The binder covered a patch on the catalytic domain of a pyruvate/ketoisovalerate oxidoreductase from the Patescibacteria group, where a helix lies beside a β-strand and its neighboring loops. The surface mixes aromatic rings and prolines with charged side chains. All structures and outcomes here were computed, and none was measured by experiment.

Target sequence: MLFKILIAGDGGQGVQTMAEIISKAAFQNNKHVSFVPNYGLEQRGGASLAFIQISDRDIVYPKFSKPDILVLMSEQARERAKLYCDELRIENKELRVYNLNDFAATIEAQNIKPFSHNIFLLGVLALVLGQKEICEKEKVFELLEKKISQKPGWEDNKKAFAAGEDCFLMASR

Starting sequence of the 71-residue minibinder: DDEDERVERIIIEVEEDEELPPDYVVVYVAIQDENGWFIAAGPVPKSDVESEEPIEELAQAFLDFLLDDDD

In silico complex, binder last:
Amino acid sequence: MLFKILIAGDGGQGVQTMAEIISKAAFQNNKHVSFVPNYGLEQRGGASLAFIQISDRDIVYPKFSKPDILVLMSEQARERAKLYCDELRIENKELRVYNLNDFAATIEAQNIKPFSHNIFLLGVLALVLGQKEICEKEKVFELLEKKISQKPGWEDNKKAFAAGEDCFLMASR
Amino acid sequence: DDEDERVERIIIEVEEDEELPPDYVVVYVAIQDENGWFIAAGPVPKSDVESEEPIEELAQAFLDFLLDDDD
């Protein structure tokens, strides 16, 4: 299996935190991992991108142009990631897009703070990783807790992660 | 402290990349342990790769990240 994730957002939205946790969780579950954080200087201008590959086999080249999943946290970042967001691939279900804007109603209803929006999406992705048999969602949460539980806002982040999990489970039926 | 015992191999490669400014290269760090391979990459000024120290520092930073240096 080779699974490719591109995460794109504005600087300060925690793109790299999400990518770090996902990469480490997969690697600690005996997967081969490629993690290319915030790669090019041409991607500064307020956008942050992270490229992740996860496989049961050796990864020959750490860069890719056709993700299986695109996580979008802002419209500015969509513009920077549009080479990876092909409408034909979306229509053919070759690319799954998780756009933060599509969760606006849940975020408002659950009062998920802006600094926890990335953690909400991480909760969604934790279930995706479990569905793909990459790692257990508990591993993702364990690494999140280890990284940020001592920082202000941990209770909001715990709530956000759980809300993301619940949102995925309801959509999955 | 036995984090060194978990790492079986480290491979460092330096490559040109057309997506970067011409005075930059990409440094790839591949770390192997019993779980498999972890590959990380980052841009480095070409002037910095003329000596081994900046490459070794980047590789150590990725190694520290991977080993979860919370002790």

The starting design, which served as the initial running best, could not be placed on the target with confidence.

## Variant 1: I39V

I39V shortened Ile39, in the binder's third strand, whose contacts were unknown for lack of a reliable pose. The variant was predicted to bind less avidly than the running best and was dropped. Its placement was also uncertain, so no contact explained the decline.

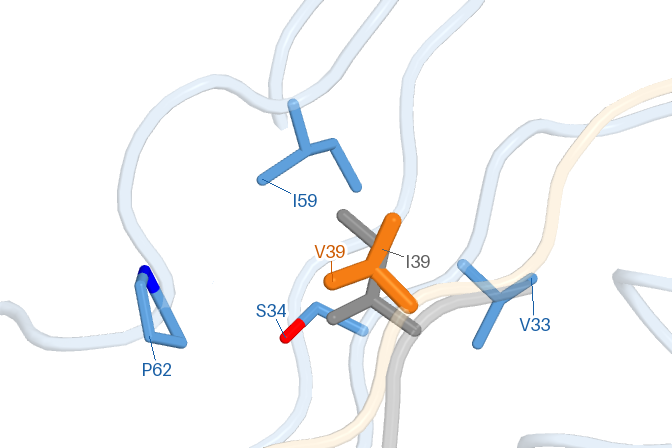
I39V near target Val33, Ser34, Ile59 and Pro62, with the old side chain gray, the new one orange and target residues blue. These views use one predicted model apiece and draw its polar contacts as dashes; a bond that most other predictions lack is treated as absent in the text.

## Variant 2: F38V

F38V removed the ring of binder Phe38, on the same strand and likewise without assignable contacts. Against the running best, predicted binding was weaker, and the swap was discarded. The pose remained too doubtful to show why.

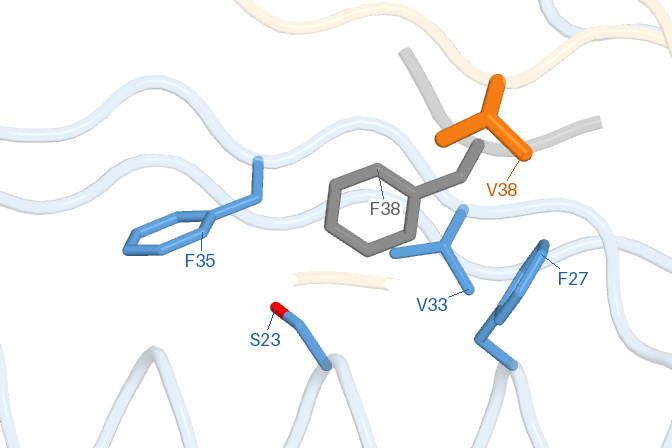
F38V near target Ser23, Phe27, Val33 and Phe35.

## Variant 3: I39T

I39T put a smaller, polar side chain in place of binder Ile39, whose partners were still unknown. With it included, the binder was expected to underperform the running best, so isoleucine stayed. Again no trustworthy pose emerged. Since valine had also lost, reduced bulk may have mattered.

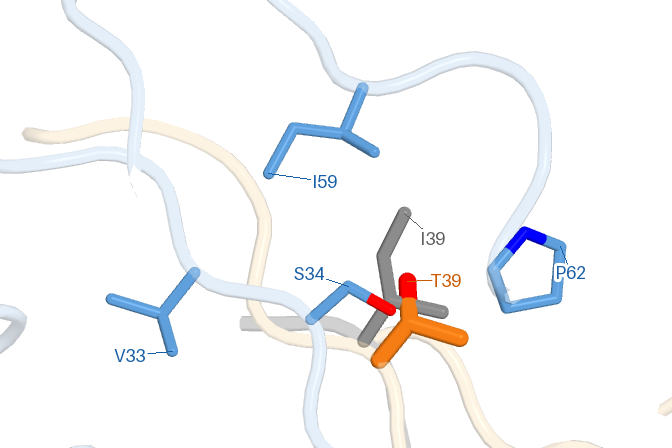
I39T near target Val33, Ser34, Ile59 and Pro62.

## Variant 4: G42V+D68E

G42V+D68E changed binder Gly42, in the third strand, and Asp68, in the C-terminal tail; neither had defined contacts. Once both swaps were in, the binder was predicted to bind more tightly, and this became the running best.

A credible pose appeared, with Val42 against target Pro37 and the Glu68 backbone hydrogen-bonded to target Lys24. Valine favors strands and offers nonpolar surface to a proline ring, which may have helped, but neither swap was tested alone.

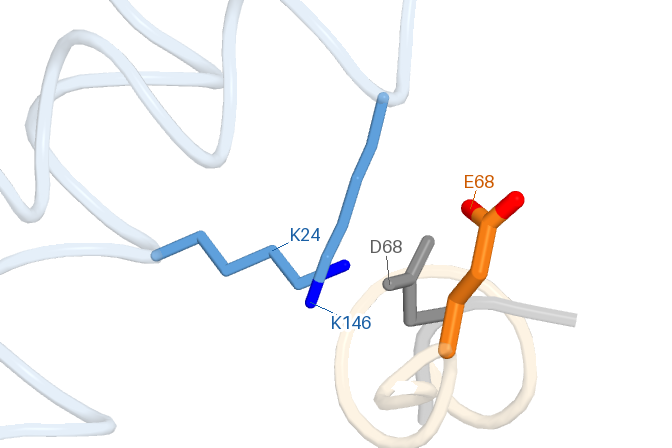
D68E near target Lys24 and Lys146.

## Variant 5: W37K

W37K replaced binder Trp37, a third-strand residue whose backbone hydrogen-bonded to target His32 and paired with the backbone of target Val33. The predicted effect was stronger binding, and the swap was kept.

Lys37 preserved those bonds and added a salt bridge to target Asp58, suggesting that a positive charge suited this spot. The gain came despite the loss of contacts between binder Asp17, Tyr24 and Asp33 and target Lys63, Glu42 and Phe27, respectively.

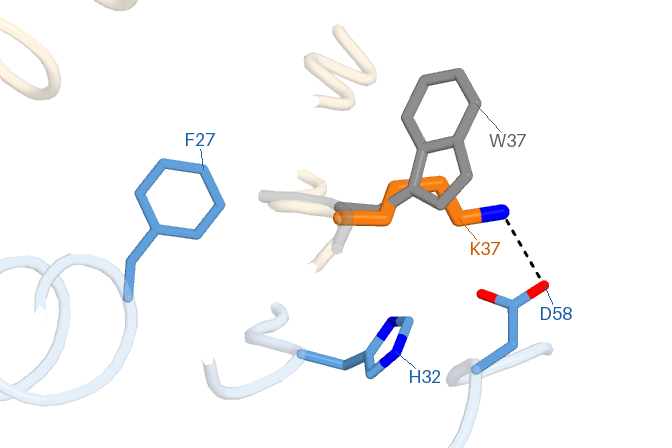
W37K near target Phe27, His32 and Asp58.

## Variant 6: A41L

A41L enlarged binder Ala41, which paired backbone to backbone with target Phe35 and rested on target Pro62. The variant was predicted to bind more avidly than the running best and replaced it.

Leu41 retained both interactions and also reached target Val36, probably filling nonpolar space that alanine had left open. Binder Ile39 now met target Pro62 too, and binder Asp17 recovered its salt bridge to target Lys63.

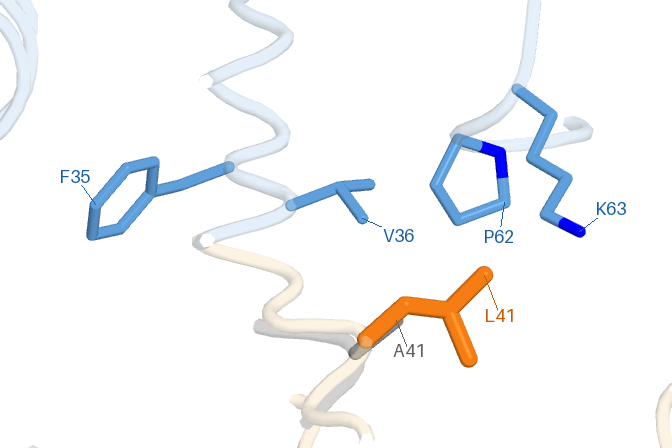
A41L near target Phe35, Val36, Pro62 and Lys63.

## Variant 7: F65G

F65G removed the side chain of Phe65, in the binder's helix, which lay against target Glu20 and Lys24 and hydrogen-bonded to Lys24 through its backbone. Relative to the running best, computed binding was far weaker, and the swap was rejected.

Gly65 held no lasting contact. Binder Leu66 also left target Phe27, and the bridge from binder Lys37 to target Asp58 broke. The ring had probably anchored the helix on the aliphatic stems of the charged target residues, and glycine may also have destabilized the helix itself.

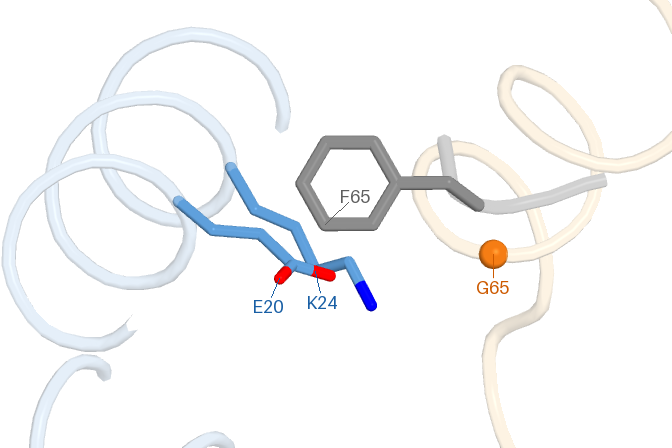
F65G near target Glu20 and Lys24.

## Variant 8: D69N

D69N neutralized Asp69 in the binder's tail, whose backbone hydrogen-bonded to target Lys146. With this swap included, the binder was expected to track the running best closely, and aspartate was retained. Asn69 only grazed target Lys24, Leu143 and Lys146, so neither the charge nor the bond seemed to contribute much.

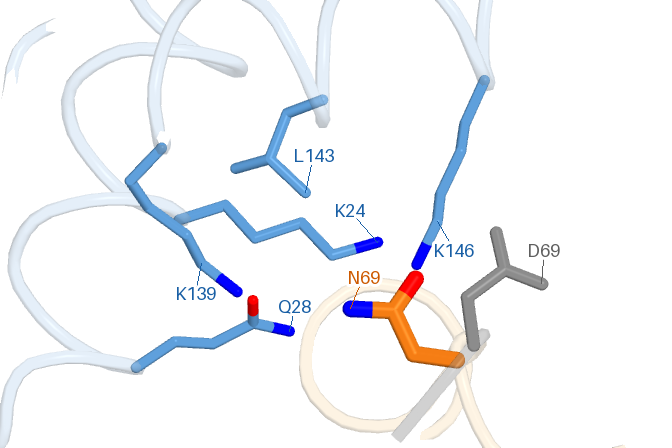
D69N near target Lys24, Gln28, Lys139, Leu143 and Lys146.

## Variant 9: K37G

K37G stripped binder Lys37, which bridged to target Asp58 and made backbone bonds to target His32 and Val33. With glycine in place, the binder was predicted to bind far more loosely, so lysine stayed.

Only the pairing with Val33 survived. Tryptophan had held the His32 bond without any charge, so glycine's flexibility probably loosened the strand in addition to costing the salt bridge.

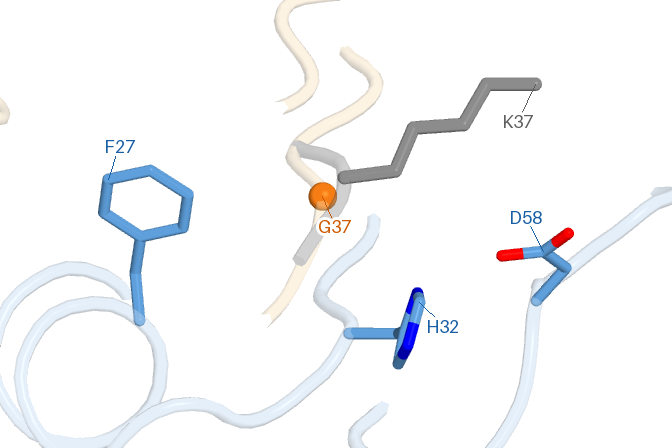
K37G near target Phe27, His32 and Asp58.

## Variant 10: F38L

F38L replaced binder Phe38, which by now sat against target Ser23, Phe27, Val33 and Phe35. The modelled effect was much weaker binding, and the swap was dropped.

The model could no longer place the binder reliably. Leucine is hydrophobic too, so this site between target phenylalanines apparently needed a large, flat ring, consistent with the earlier loss for valine.

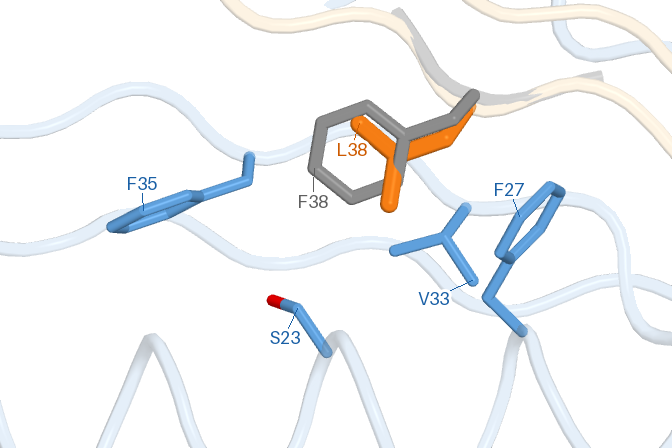
F38L near target Ser23, Phe27, Val33 and Phe35.

## Variant 11: F38V+I39F

F38V+I39F moved the ring one position along the binder's strand. Phe38 occupied the aromatic site just described, while Ile39 paired with the backbone of target Val33 and Phe35 and touched target Ser34 and Pro62. The variant was predicted to bind far less avidly than the running best and was discarded.

No dependable pose remained. Adjacent strand side chains point in opposite directions, so Phe39 was unlikely to substitute for Phe38, though this pair could not show each swap's share of the loss.

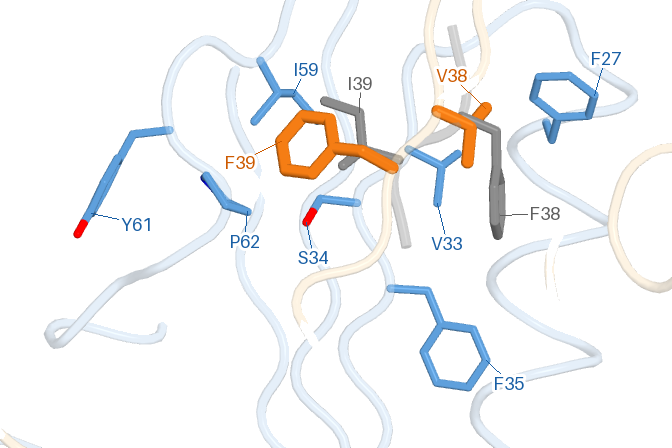
F38V+I39F near target Phe27, Val33, Ser34, Phe35, Ile59, Tyr61 and Pro62.

## Variant 12: D33L

D33L changed Asp33, in the binder's second strand, which merely brushed target Phe27. Compared with the running best, predicted binding was stronger, and the swap was carried forward.

Leu33 settled against Phe27, plausibly because a hydrocarbon suits an aromatic face better than a carboxylate does. Binder Asn35 gave up a hydrogen bond to target Asn30 for one to the Phe27 backbone and also leaned on that residue, while binder Tyr24 regained target Glu42. Binder Phe38 lost target Ser23 and binder Lys37 lost target Asp58, so that salt bridge appeared dispensable.

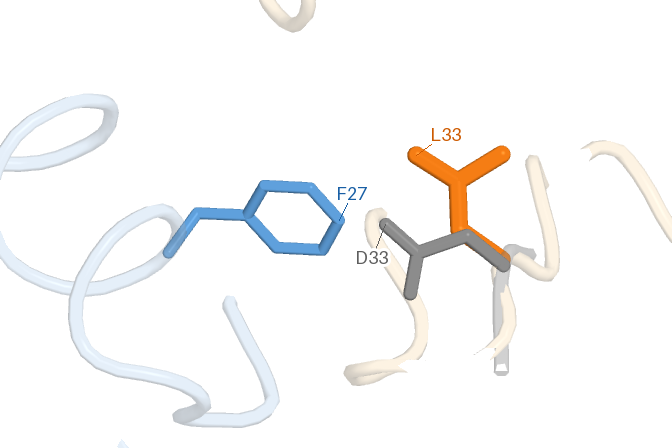
D33L near target Phe27.

## Variant 13: L20Y+I39F

L20Y+I39F made two binder residues aromatic. Leu20, in a loop, lay on target Tyr39, and Ile39 held its backbone pairing while touching target Ser34, Ile59 and Pro62. With both swaps included, the binder was expected to fall far short of the running best, and neither was kept.

Tyr20 touched target Tyr39 and Gly40, while Phe39 stayed paired but lost target Ile59. Binder Tyr28 left target Pro62, and binder Leu41 left target Tyr61. Crowding was a possible cause, but the pair did not separate the swaps.

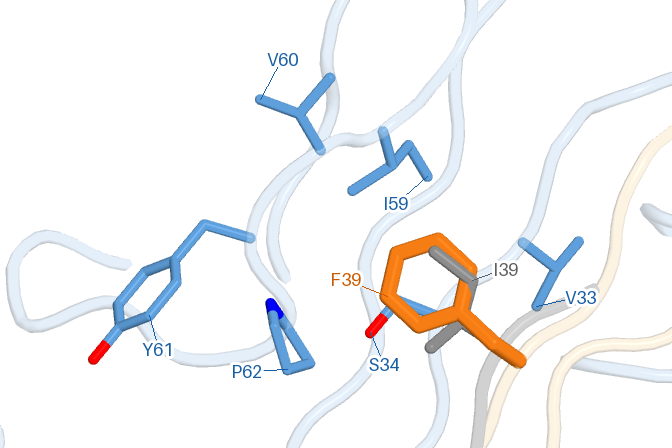
I39F near target Val33, Ser34, Ile59, Val60, Tyr61 and Pro62.

## Variant 14: I39F

I39F alone enlarged binder Ile39, which lay against target Ser34, Ile59 and Pro62. Once it was introduced, the binder was predicted to bind far more loosely, so isoleucine remained.

Phe39 kept the pairing and packing and added target Tyr61, and the bridge from binder Lys37 to target Asp58 returned. However, binder Tyr24 and Tyr28 lost target Glu42 and Pro62, respectively. The ring may have nudged its neighbors off the surface; with valine and threonine also worse, isoleucine seemed the best fit among those tried.

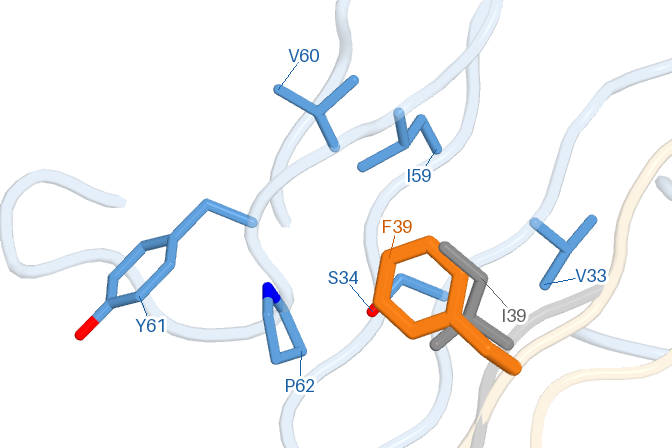
I39F near target Val33, Ser34, Ile59, Val60, Tyr61 and Pro62.

## Variant 15: L20Y

L20Y alone replaced binder Leu20, which rested on target Tyr39. The expected effect was weaker binding, and the swap was rejected.

Tyr20 shifted to target Leu41, which binder Tyr24 and Pro43 also met, and binder Lys37 again bridged to target Asp58. Binder Pro21 and Tyr24 lost target Glu42, and binder Tyr28 lost target Pro62. The larger ring apparently rearranged the packing between the loops unfavorably.

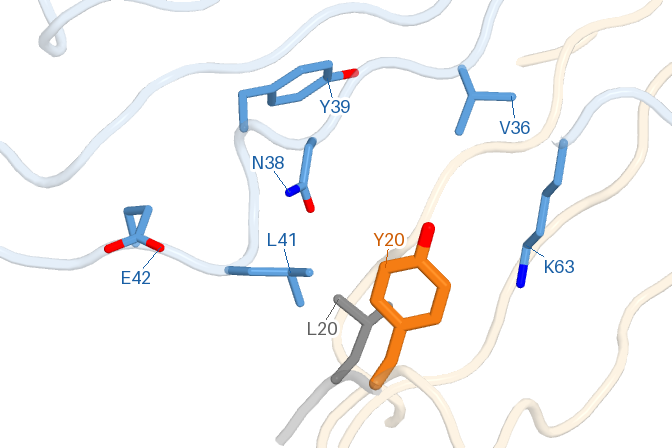
L20Y near target Val36, Asn38, Tyr39, Leu41, Glu42 and Lys63.

## Variant 16: A40K

A40K lengthened binder Ala40, a third-strand residue in only glancing contact with target Phe35. The variant was predicted to bind far less avidly than the running best and was dropped.

Lys40 pressed against target Phe35 and Pro37, and binder Lys37 and Phe38 regained target Asp58 and Ser23. Yet binder Pro21 and Tyr24 came off target Glu42, and binder Tyr28 came off target Pro62. A long, charged side chain was probably a poor match for this tight, nonpolar space.

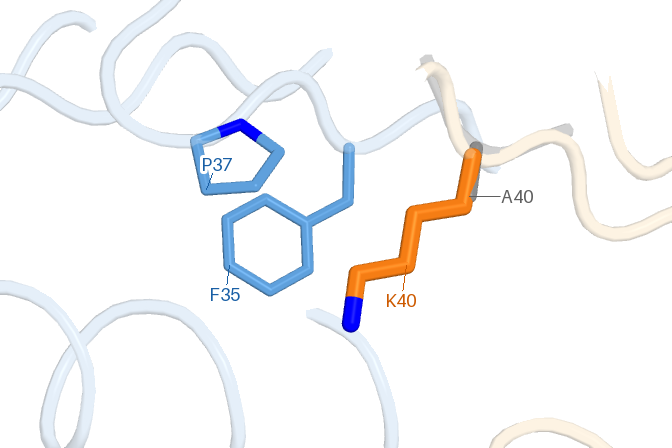
A40K near target Phe35 and Pro37.

## What the target wants

The best design overall was variant 12, carrying D33L+W37K+A41L+G42V+D68E. It was predicted to bind far better than the start, with a confidently modelled interface.

Final sequence: DDEDERVERIIIEVEEDEELPPDYVVVYVAIQLENGKFIALVPVPKSDVESEEPIEELAQAFLDFLLEDDD

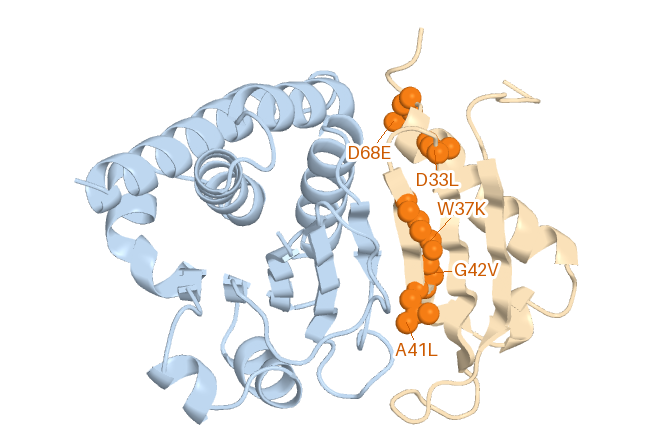
The final complex, with the target pale blue, the binder pale orange and side chains that differ from the start as orange spheres.

The predictions favored a binder strand whose residues 37, 39 and 41 paired with the backbone of target Val33 and Phe35. Along it, they favored lysine at 37, an aromatic ring at 38 among target Phe27, Val33 and Phe35, isoleucine at 39 beside target Ile59 and Pro62, a small residue at 40, and leucine at 41 against target Val36, Tyr61 and Pro62. Off the strand, they favored binder Leu33 on target Phe27, Leu20 on target Tyr39, and Phe65 across target Glu20 and Lys24. Binder Val42 and Glu68 were supported only as a pair.

At the rim, binder Asp17 and Glu19 formed modelled salt bridges with target Lys63, Glu68 with target Lys24, and Asp69 with target Lys146, although neutralizing Asp69 had made little difference earlier.

The predictions argued against glycine at binder positions 37 and 65, smaller aliphatic residues at 38, rings at 20 and 39, and lysine at 40. New local contacts did not pay when binder Tyr24 and Tyr28 were pulled off target Glu42 and Pro62.